User: The target is an alpha/beta hydrolase: MEYSILIVPGLGDSTTGHWQDNWLHHFPNAKKVIQDNWNQPQLQDWLTNLNTTIKSIDTPIVIVAHSLAVSLVAHWSQQNDTSKIAGALLVAPADVESPAHTPEEIWNFAPIPLNKLNYPSIVITSDNDPYISVERAEYLSKNWRSRFYNVGSKGHLNFASNLGLWEEGQEILQDLLLQIAQNKK

The starting nanobody, numbered sequentially like the target, is: QVQLVESGGGLVQAGGSLRLSCAASGFKIRLYDMAWFRRAPGKEREFVAYIDVNGDNTEYTDSVKGRFTISRDHAKNTVSLQMNSLRPEDTAVYYCAKVFDSSLNENNYWGQGTRVTVSA

Predicted structure:
């Protein structure tokens, strides 16, 4: 079965030097969600654009979300039919419920939905992510019924993490794709 | 009200050093990645240096690697750029920026800049 990879960037977009941008240009089946204002995210506007993009894709979708976009995908999944979603890679969720540790621009995505996701998913976390604790990321993964993967001390897994094509991330994506293929039986 | 004020620019001979400073007000830099950009006469603004929230990870454009060092001081709410071994091609107006996730987004907040002139 052919899948589309849907890149969903967080606050500030994922442009040149970010692993999501490298993946967008590396995978021929990758597409990117475009938001109107990357620096002042509004939950409802971002949900509308995500939904429009998902509806425009005719194949099953594997979501690849980073940071704020992990919360966006949880919100979207709570409110919509997820039958087009084959699975999701949920990278470095930002804890939008922690105002002491996160930019105020993302707080309007609180509260984070805790409903289970009706598709295979993996949450990837970093030991020293400044925007979420490992314990908090694991709590989210348990409620979503996601597999949970810690990549060590890699910061927020953003531009400053200097991941290039992120070979370890691609291996985890392949493991998700194997799970998706097995579940179809 | 978000404001960034750059200082420390000036005229310096090639091989010299300058330290730029950026004072932030209206937000806490400890919650944001920070960056320096520059614009040479007649050219587009270009990325120079990037520092993450914790100060653990930095990135530099190739032409300044080994010569420039970005740092942050959360107590003073400032970001600094130490520029050593300056060259005439480093002549530009330098801007501090509050950044989100990617250093290359044109929607970053910018200060007015500080001028650096490096004479041969």
């Amino acid at each position: 079965m052919e899948y589309s990879i849907l890149i969903v960037p967080g606050l500030g977009d994922s442009t040149t030097g970010h692993w999501q941008d490298n993946w967008l240009h590396h995978f021929p089946n990758a597409k990117k969600v475009i938001q109107d204002n990357w620096n002042q995210p509004q939950l409802q506007d971002w949900l509308t654009n995500l939904n429009t993009t998902i509806k425009s894709i005719d194949t099953p979708i594997v979501i690849v979300a980073h940071s704020l976009a992990v919360s966006l995908v949880a919100h979207w999944s709570q409110q919509n039919d997820t039958s087009k979603i084959a699975g999701a890679l949920l990278v470095a969720p930002a804890d939008v419920e922690s105002p002491a540790h996160t930019p105020e621009e993302i707080w309007n995505f609180a509260p984070i939905p805790l409903n289970k996701l009706n598709y295979p998913s993996i949450v990837i976390t970093s030991d020293n992510d400044p925007y979420i604790s490992v314990e908090r990321a694991e709590y989210l993964s348990k409620n979503w019924r996601s597999r949970f993967y810690n990549v060590g001390s890699k910061g927020h897994l953003n531009f400053a993490s200097n991941l290039g094509l992120w070979e370890e991330g691609q291996e985890i994506l392949q493991d998700l794709l194997l799970q998706i293929a097995q579940n179809k039986k | 009200q978000v404001q960034l004020v750059e200082s420390g620019g000036g005229l310096v001979q090639a091989g010299g050093s300058l330290r730029l400073s950026c004072a932030a007000s209206g937000f806490k830099i400890r919650l944001y990645d920070m960056a320096w950009f520059r614009r040479a006469p007649g050219k587009e603004r270009e990325f120079v240096a990037y520092i993450d929230v914790n100060g653990d990870n930095t990135e530099y454009t190739d032409s300044v690697k080994g010569r420039f060092t970005i740092s942050r001081d959360h107590a003073k709410n400032t970001v600094s750029l130490q520029m050593n071994s300056l060259r005439p091609e480093d002549t530009a107006v330098y801007y501090c920026a509050k950044v989100f996730d990617s250093s290359l987004n044109e929607n970053n907040y910018w200060g007015q800049g500080t001028r650096v002139t490096v004479s041969a």

Reply: Every structure and binding outcome here is computed, and none is measured.

User: Does it favour binding to give the binder tyrosine in place of both Asp33 and Val53, histidine in place of Asp101 and aspartate in place of Tyr109?

Reply: It strongly disfavours predicted binding. Originally, Asp33 and Asp101 hydrogen-bond to target Asn158 and His66 respectively, Val53 rests against target Pro130 and Tyr131, and Tyr109 makes no steady contact. The variant cannot be placed reliably. Larger rings may crowd the interface, but no single substitution can be blamed.

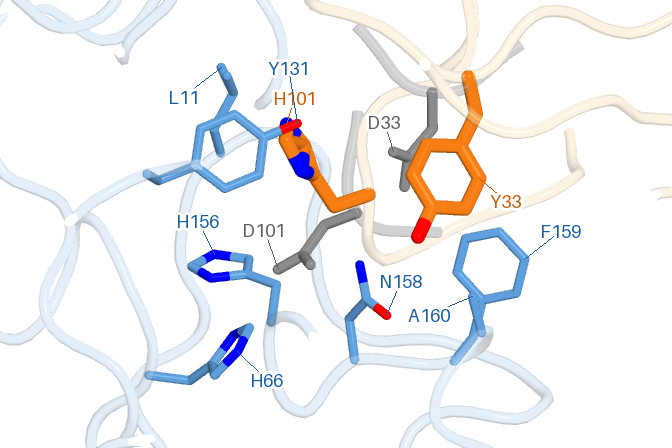
Histidine in place of Asp101 and tyrosine in place of Asp33, with old side chains gray, new ones orange and target residues, including His66 and Asn158, blue. Dashes in these pictures mark polar contacts in a single prediction; some don't hold up in repeat predictions, and the text doesn't count them.

User: Does binding survive histidine in place of Phe100, proline in place of Leu104 and glycine in place of Asn107 intact?

Reply: No, it is predicted to weaken. Within CDR3, histidine gains a hydrogen bond to target Asn39 but loses phenylalanine's contact with Glu105, and position 104 shifts from target Thr16 to Phe159. The hydrogen bonds from the backbone at 107 to target Asn39 and from binder Ser102 to target Thr15 disappear. Flexible glycine may loosen the loop, though its effect is not isolated.

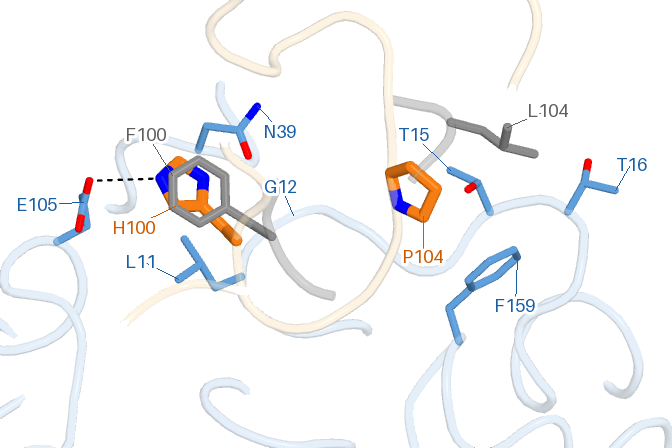
Histidine in place of Phe100 and proline in place of Leu104, with target Asn39, Glu105 and Phe159.

User: Is the interaction likely to be reinforced by aspartate in place of Arg30, leucine in place of Asp33 and arginine in place of both Tyr50 and Ser103?

Reply: No, it is predicted to be undermined. Positions 30 and 33 lose their hydrogen bonds to target Ala100 and Asn158. Arg50 keeps only Phe159 of tyrosine's target partners, Phe159 and Ala160, while Arg103 grazes target Thr15 and Thr16. Binder Glu59 and Asp101 also lose hydrogen bonds, so the cost plausibly lies in polar contacts.

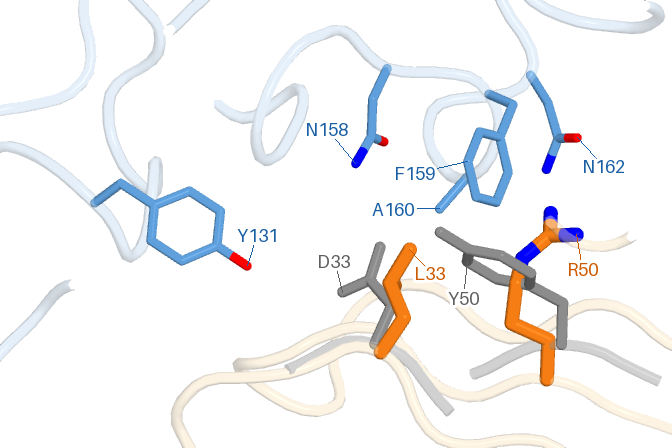
Arginine in place of Tyr50 and leucine in place of Asp33, with target Asn158, Phe159 and Ala160.

User: Compared with the running best, does binding improve with isoleucine in place of Arg30, threonine in place of Leu104 and serine in place of Asn107?

Reply: No, predicted binding declines sharply. The old residues touch target Ala100, Thr16 and Asn39 respectively, and the variant has no dependable pose. Disturbing CDR1 and CDR3 together may remove too much support.

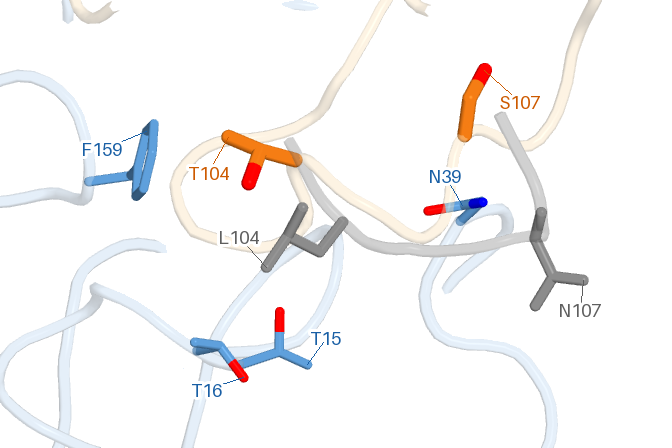
Threonine in place of Leu104 and serine in place of Asn107, overlaid on the earlier pose beside target Thr16 and Asn39.

User: What happens when the binder carries tryptophan in place of Glu59 and lysine in place of both Asp101 and Asn105?

Reply: Binding is expected to deteriorate severely. The replaced residues hydrogen-bond to target Asn162, His66 and the Gly12 backbone respectively. No convincing complex emerges, so charge reversal at 101 is only one possible cause.

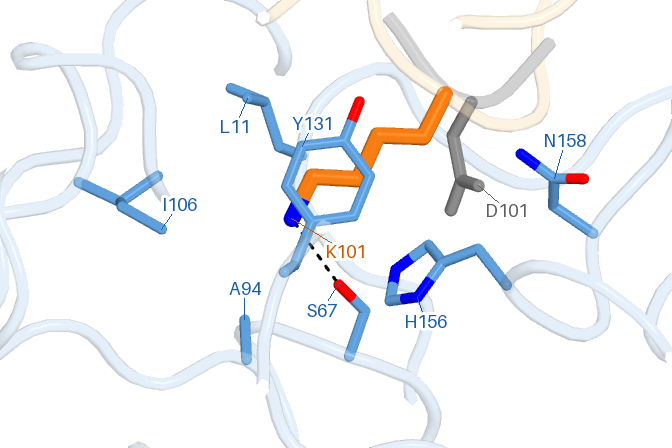
Lysine in place of Asp101, with target Ser67, Tyr131 and His156.

User: What do proline in place of Asn57, glutamate in place of Phe100 and threonine in place of Ser103 do to the strength of the complex?

Reply: They greatly weaken it in the prediction. Beforehand, Asn57 meets target Ala160, Ser103 brushes target Phe159, and Phe100 lies against target Leu11, Asn39 and Glu105. The new arrangement is uncertain, but an acid replacing that ring could repel Glu105.

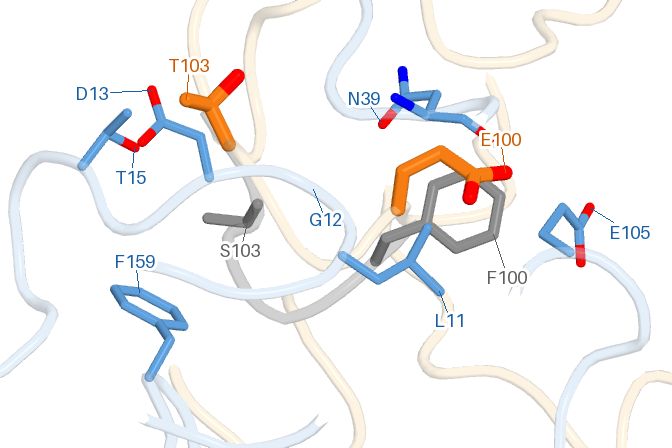
Glutamate in place of Phe100 and threonine in place of Ser103, overlaid on the earlier pose near target Leu11, Glu105 and Phe159.

User: Comment on whether histidine in place of Leu31, leucine in place of Asn54 and glycine in place of Asn107 favour binding.

Reply: They heavily disfavour modelled binding. In the running best, Leu31 nestles against target His101 and Thr102, Asn54 skims target Asn128 and Pro130, and Asn107 bonds to target Asn39. Polar histidine may suit leucine's niche poorly, but without a trustworthy pose the cause stays open.

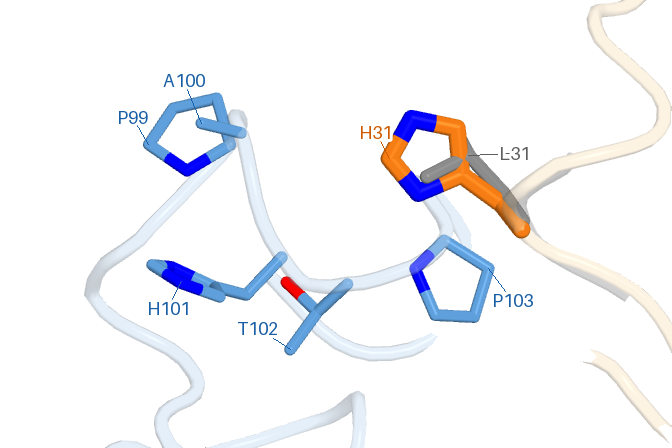
Histidine in place of Leu31, with target His101 and Thr102.

User: Does binding survive tyrosine in place of Phe100, glycine in place of Ser103, proline in place of Leu104 and threonine in place of Asn105?

Reply: Yes, and it is predicted to improve, making this the running best. Tyr100 keeps a ring against target Leu11 and Asn39, reaches Gly12 and hydrogen-bonds to Glu105. Pro104 settles on target Phe159, which Gly103 only brushes. Thr105 gives up asparagine's bond to the target's Gly12 backbone, but binder Ser102 gains one, and binder Asp101 pairs backbone to backbone with target Phe159. A better-seated CDR3 may outweigh the hydrogen bonds lost by binder Asp33 and Glu59.

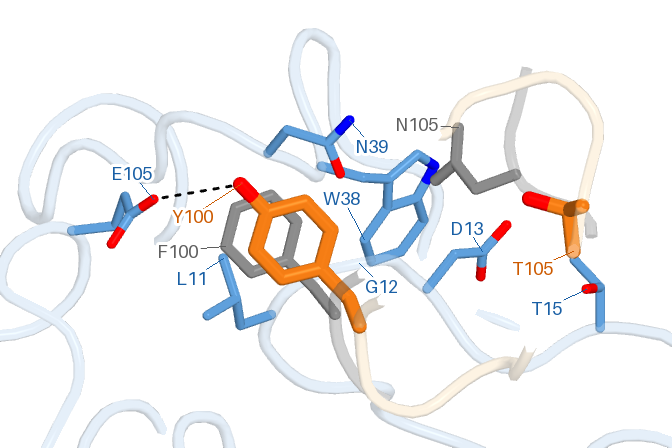
Tyrosine in place of Phe100 and threonine in place of Asn105, with target Gly12, Asn39 and Glu105.

User: Is the interaction likely to be reinforced by glutamine in place of Glu59?

Reply: No, it is predicted to stay about as it is, so glutamate remains. Glu59 now lacks a steady contact, and glutamine reaches target Phe159, apparently to little benefit.

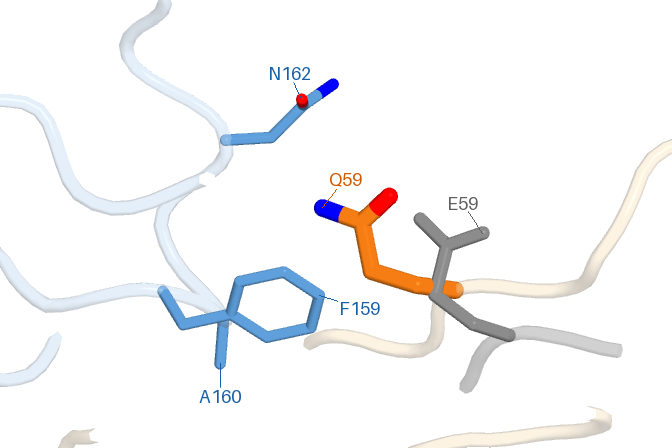
Glutamine in place of Glu59, with target Phe159 and Asn162.

User: Against the running best, does binding improve with glutamine in place of Arg30, glutamate in place of Asp33 and isoleucine in place of Ser102?

Reply: No, computed binding declines steeply, with no reliable pose. Arg30 bonds to the target's Ala100 backbone, Asp33 makes only glancing contacts, and Ser102 bonds to the target backbone from Gly12 to Thr15. Isoleucine has no hydroxyl to offer that loop, which may contribute.

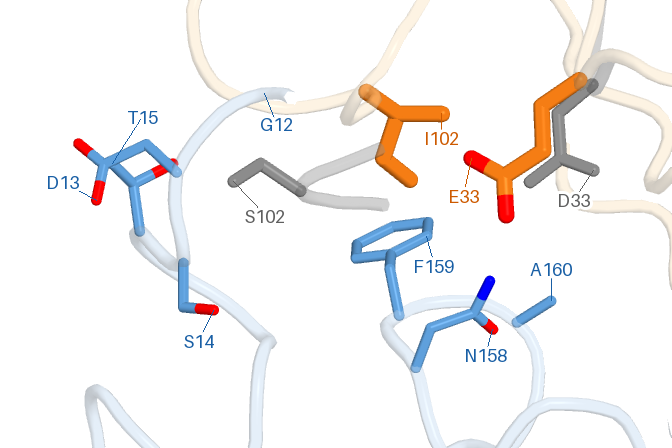
Isoleucine in place of Ser102 and glutamate in place of Asp33, overlaid on the earlier pose near target Gly12 to Thr15 and Asn158.

User: What happens with arginine in place of both Tyr100 and Asp101, plus alanine in place of Pro104?

Reply: Predicted binding deteriorates drastically. The old residues engage target Glu105, His66, Asn158 and Phe159, whereas the variant's placement is unresolved. Two long cations may fit poorly where a ring and a short acid sit.

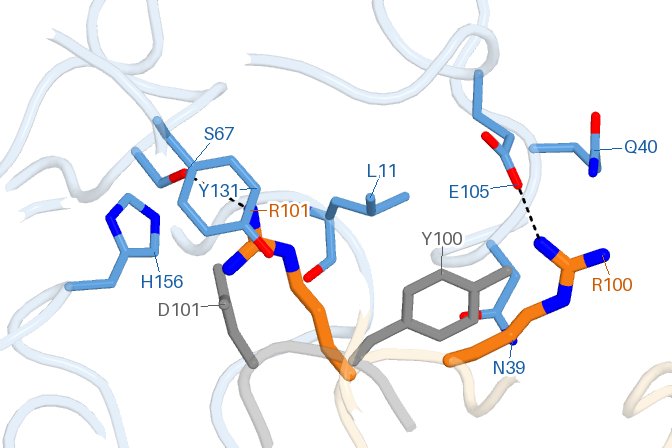
Arginine in place of both Tyr100 and Asp101, with target Leu11, Glu105 and His156.

User: What does valine in place of Ser102 do to the strength of the complex?

Reply: It weakens the modelled complex. Valine touches target Phe159 instead of bonding to the Gly12 to Thr15 backbone, and binder Asp101 loses target His66 and Asn158. This lone substitution suggests that serine's hydroxyl anchors CDR3.

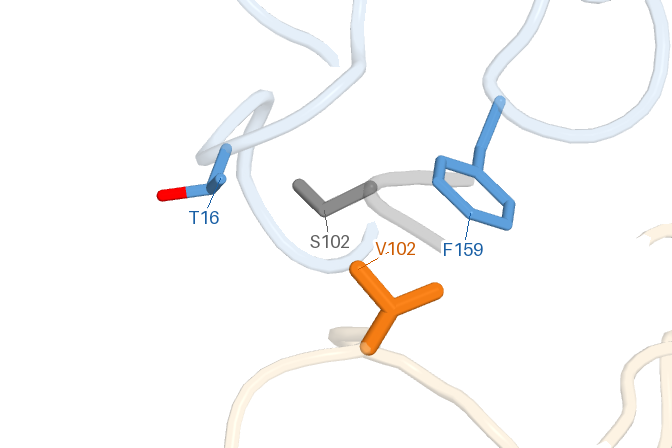
Valine in place of Ser102, with the old binder overlaid on the new pose near target Thr16 and Phe159.

User: Does leucine in place of Pro104 favour or disfavour binding?

Reply: It disfavours predicted binding. Both residues touch target Phe159, but with leucine, binder Asp101 loses its backbone bond there and its contact with target His66, while binder Tyr100 leaves target Gly12. Proline's rigidity probably shapes this version of the loop.

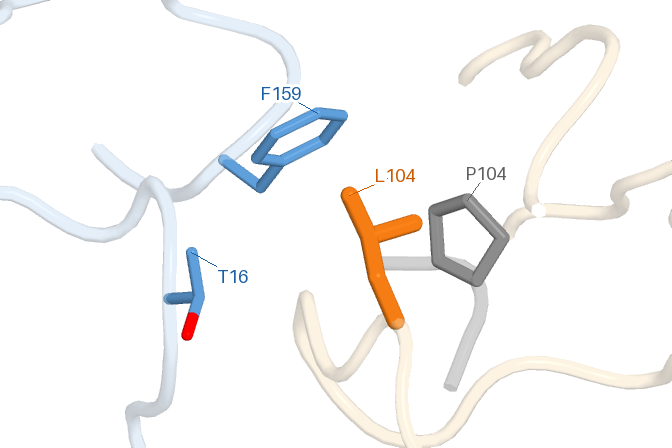
Leucine in place of Pro104, with target Thr16 and Phe159.

User: Does binding survive threonine in place of Asn57 intact?

Reply: Yes, and it improves in the prediction, so threonine joins the running best. Asparagine hardly reaches target Ala160 from CDR2, whereas threonine packs against it and hydrogen-bonds to its backbone. Having both a methyl and a hydroxyl plausibly serves the two roles.

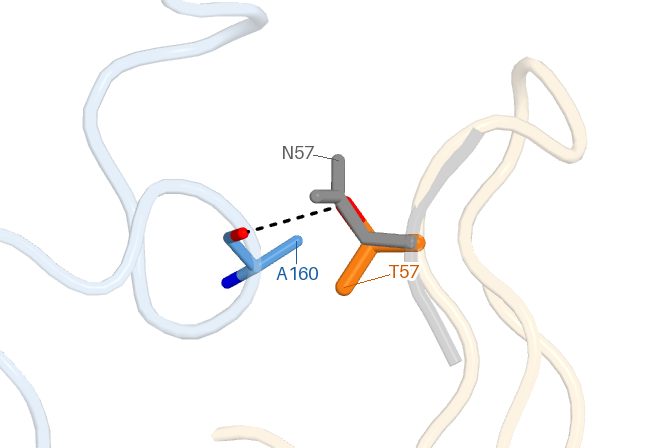
Threonine in place of Asn57, with target Ala160.

User: Is the interaction likely to be reinforced by leucine in place of both Asn54 and Glu59, plus alanine in place of Asn108?

Reply: Yes, it is predicted to be reinforced, and all three are kept. Leu54 turns a glancing contact with target Pro130 into packing, and Leu59 meets target Phe159 where glutamate has no steady partner. Position 108 stays unengaged. Covering those nonpolar rings may explain the gain, though no substitution is isolated.

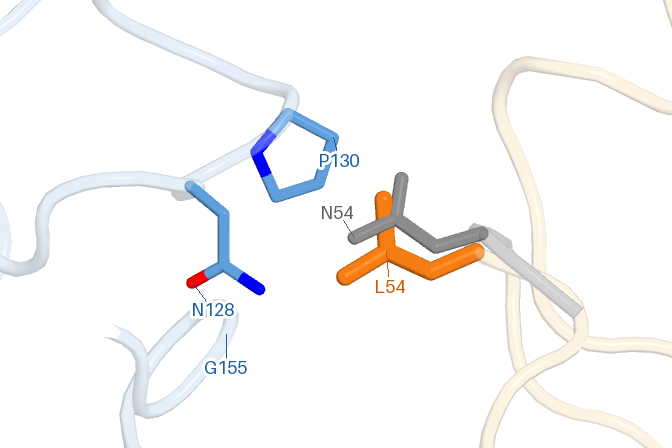
Leucine in place of Asn54, with target Asn128, Pro130 and Gly155.

User: Which design is best overall?

Reply: This one, predicted to bind far better than the start: QVQLVESGGGLVQAGGSLRLSCAASGFKIRLYDMAWFRRAPGKEREFVAYIDVLGDTTLYTDSVKGRFTISRDHAKNTVSLQMNSLRPEDTAVYYCAKVYDSGPTENAYWGQGTRVTVSA

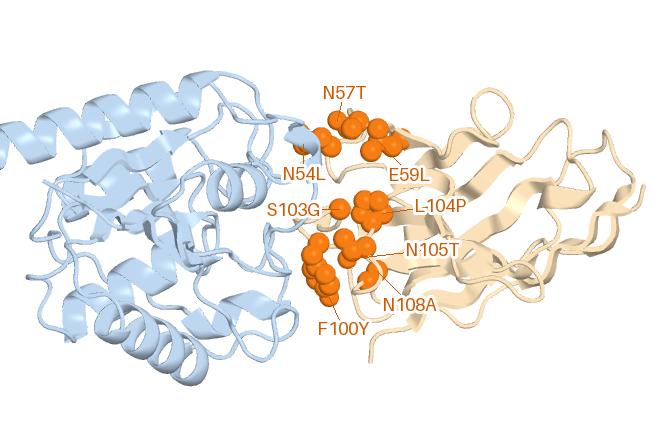
The whole final complex, with the target pale blue, the binder pale orange and side chains that differ from the start as orange spheres.

User: What does this target want from a binder?

Reply: The predictions favour a CDR3 with an aromatic hydrogen-bond donor at 100 for target Leu11 and Glu105, aspartate at 101 for target His66 and Asn158, a small hydroxyl at 102 for the target's Gly12 to Thr15 backbone, and proline at 104 against target Phe159.

In CDR2, they favour threonine at 57 beside target Ala160 and, less certainly, leucines at 54 and 59 on target Pro130 and Phe159. Retained binder residues complete the interface: Arg30, Leu31 and Tyr32 along target Ala100 to Glu105, Tyr50 on target Phe159, Lys98 in a salt bridge with target Glu105, and Asn107 bonded to target Asn39.

They disfavour valine at 102 and leucine at 104. Charged residues at 100, positive ones at 101 and replacements of Arg30 or Asn107 also look risky, although that evidence comes only from combined substitutions.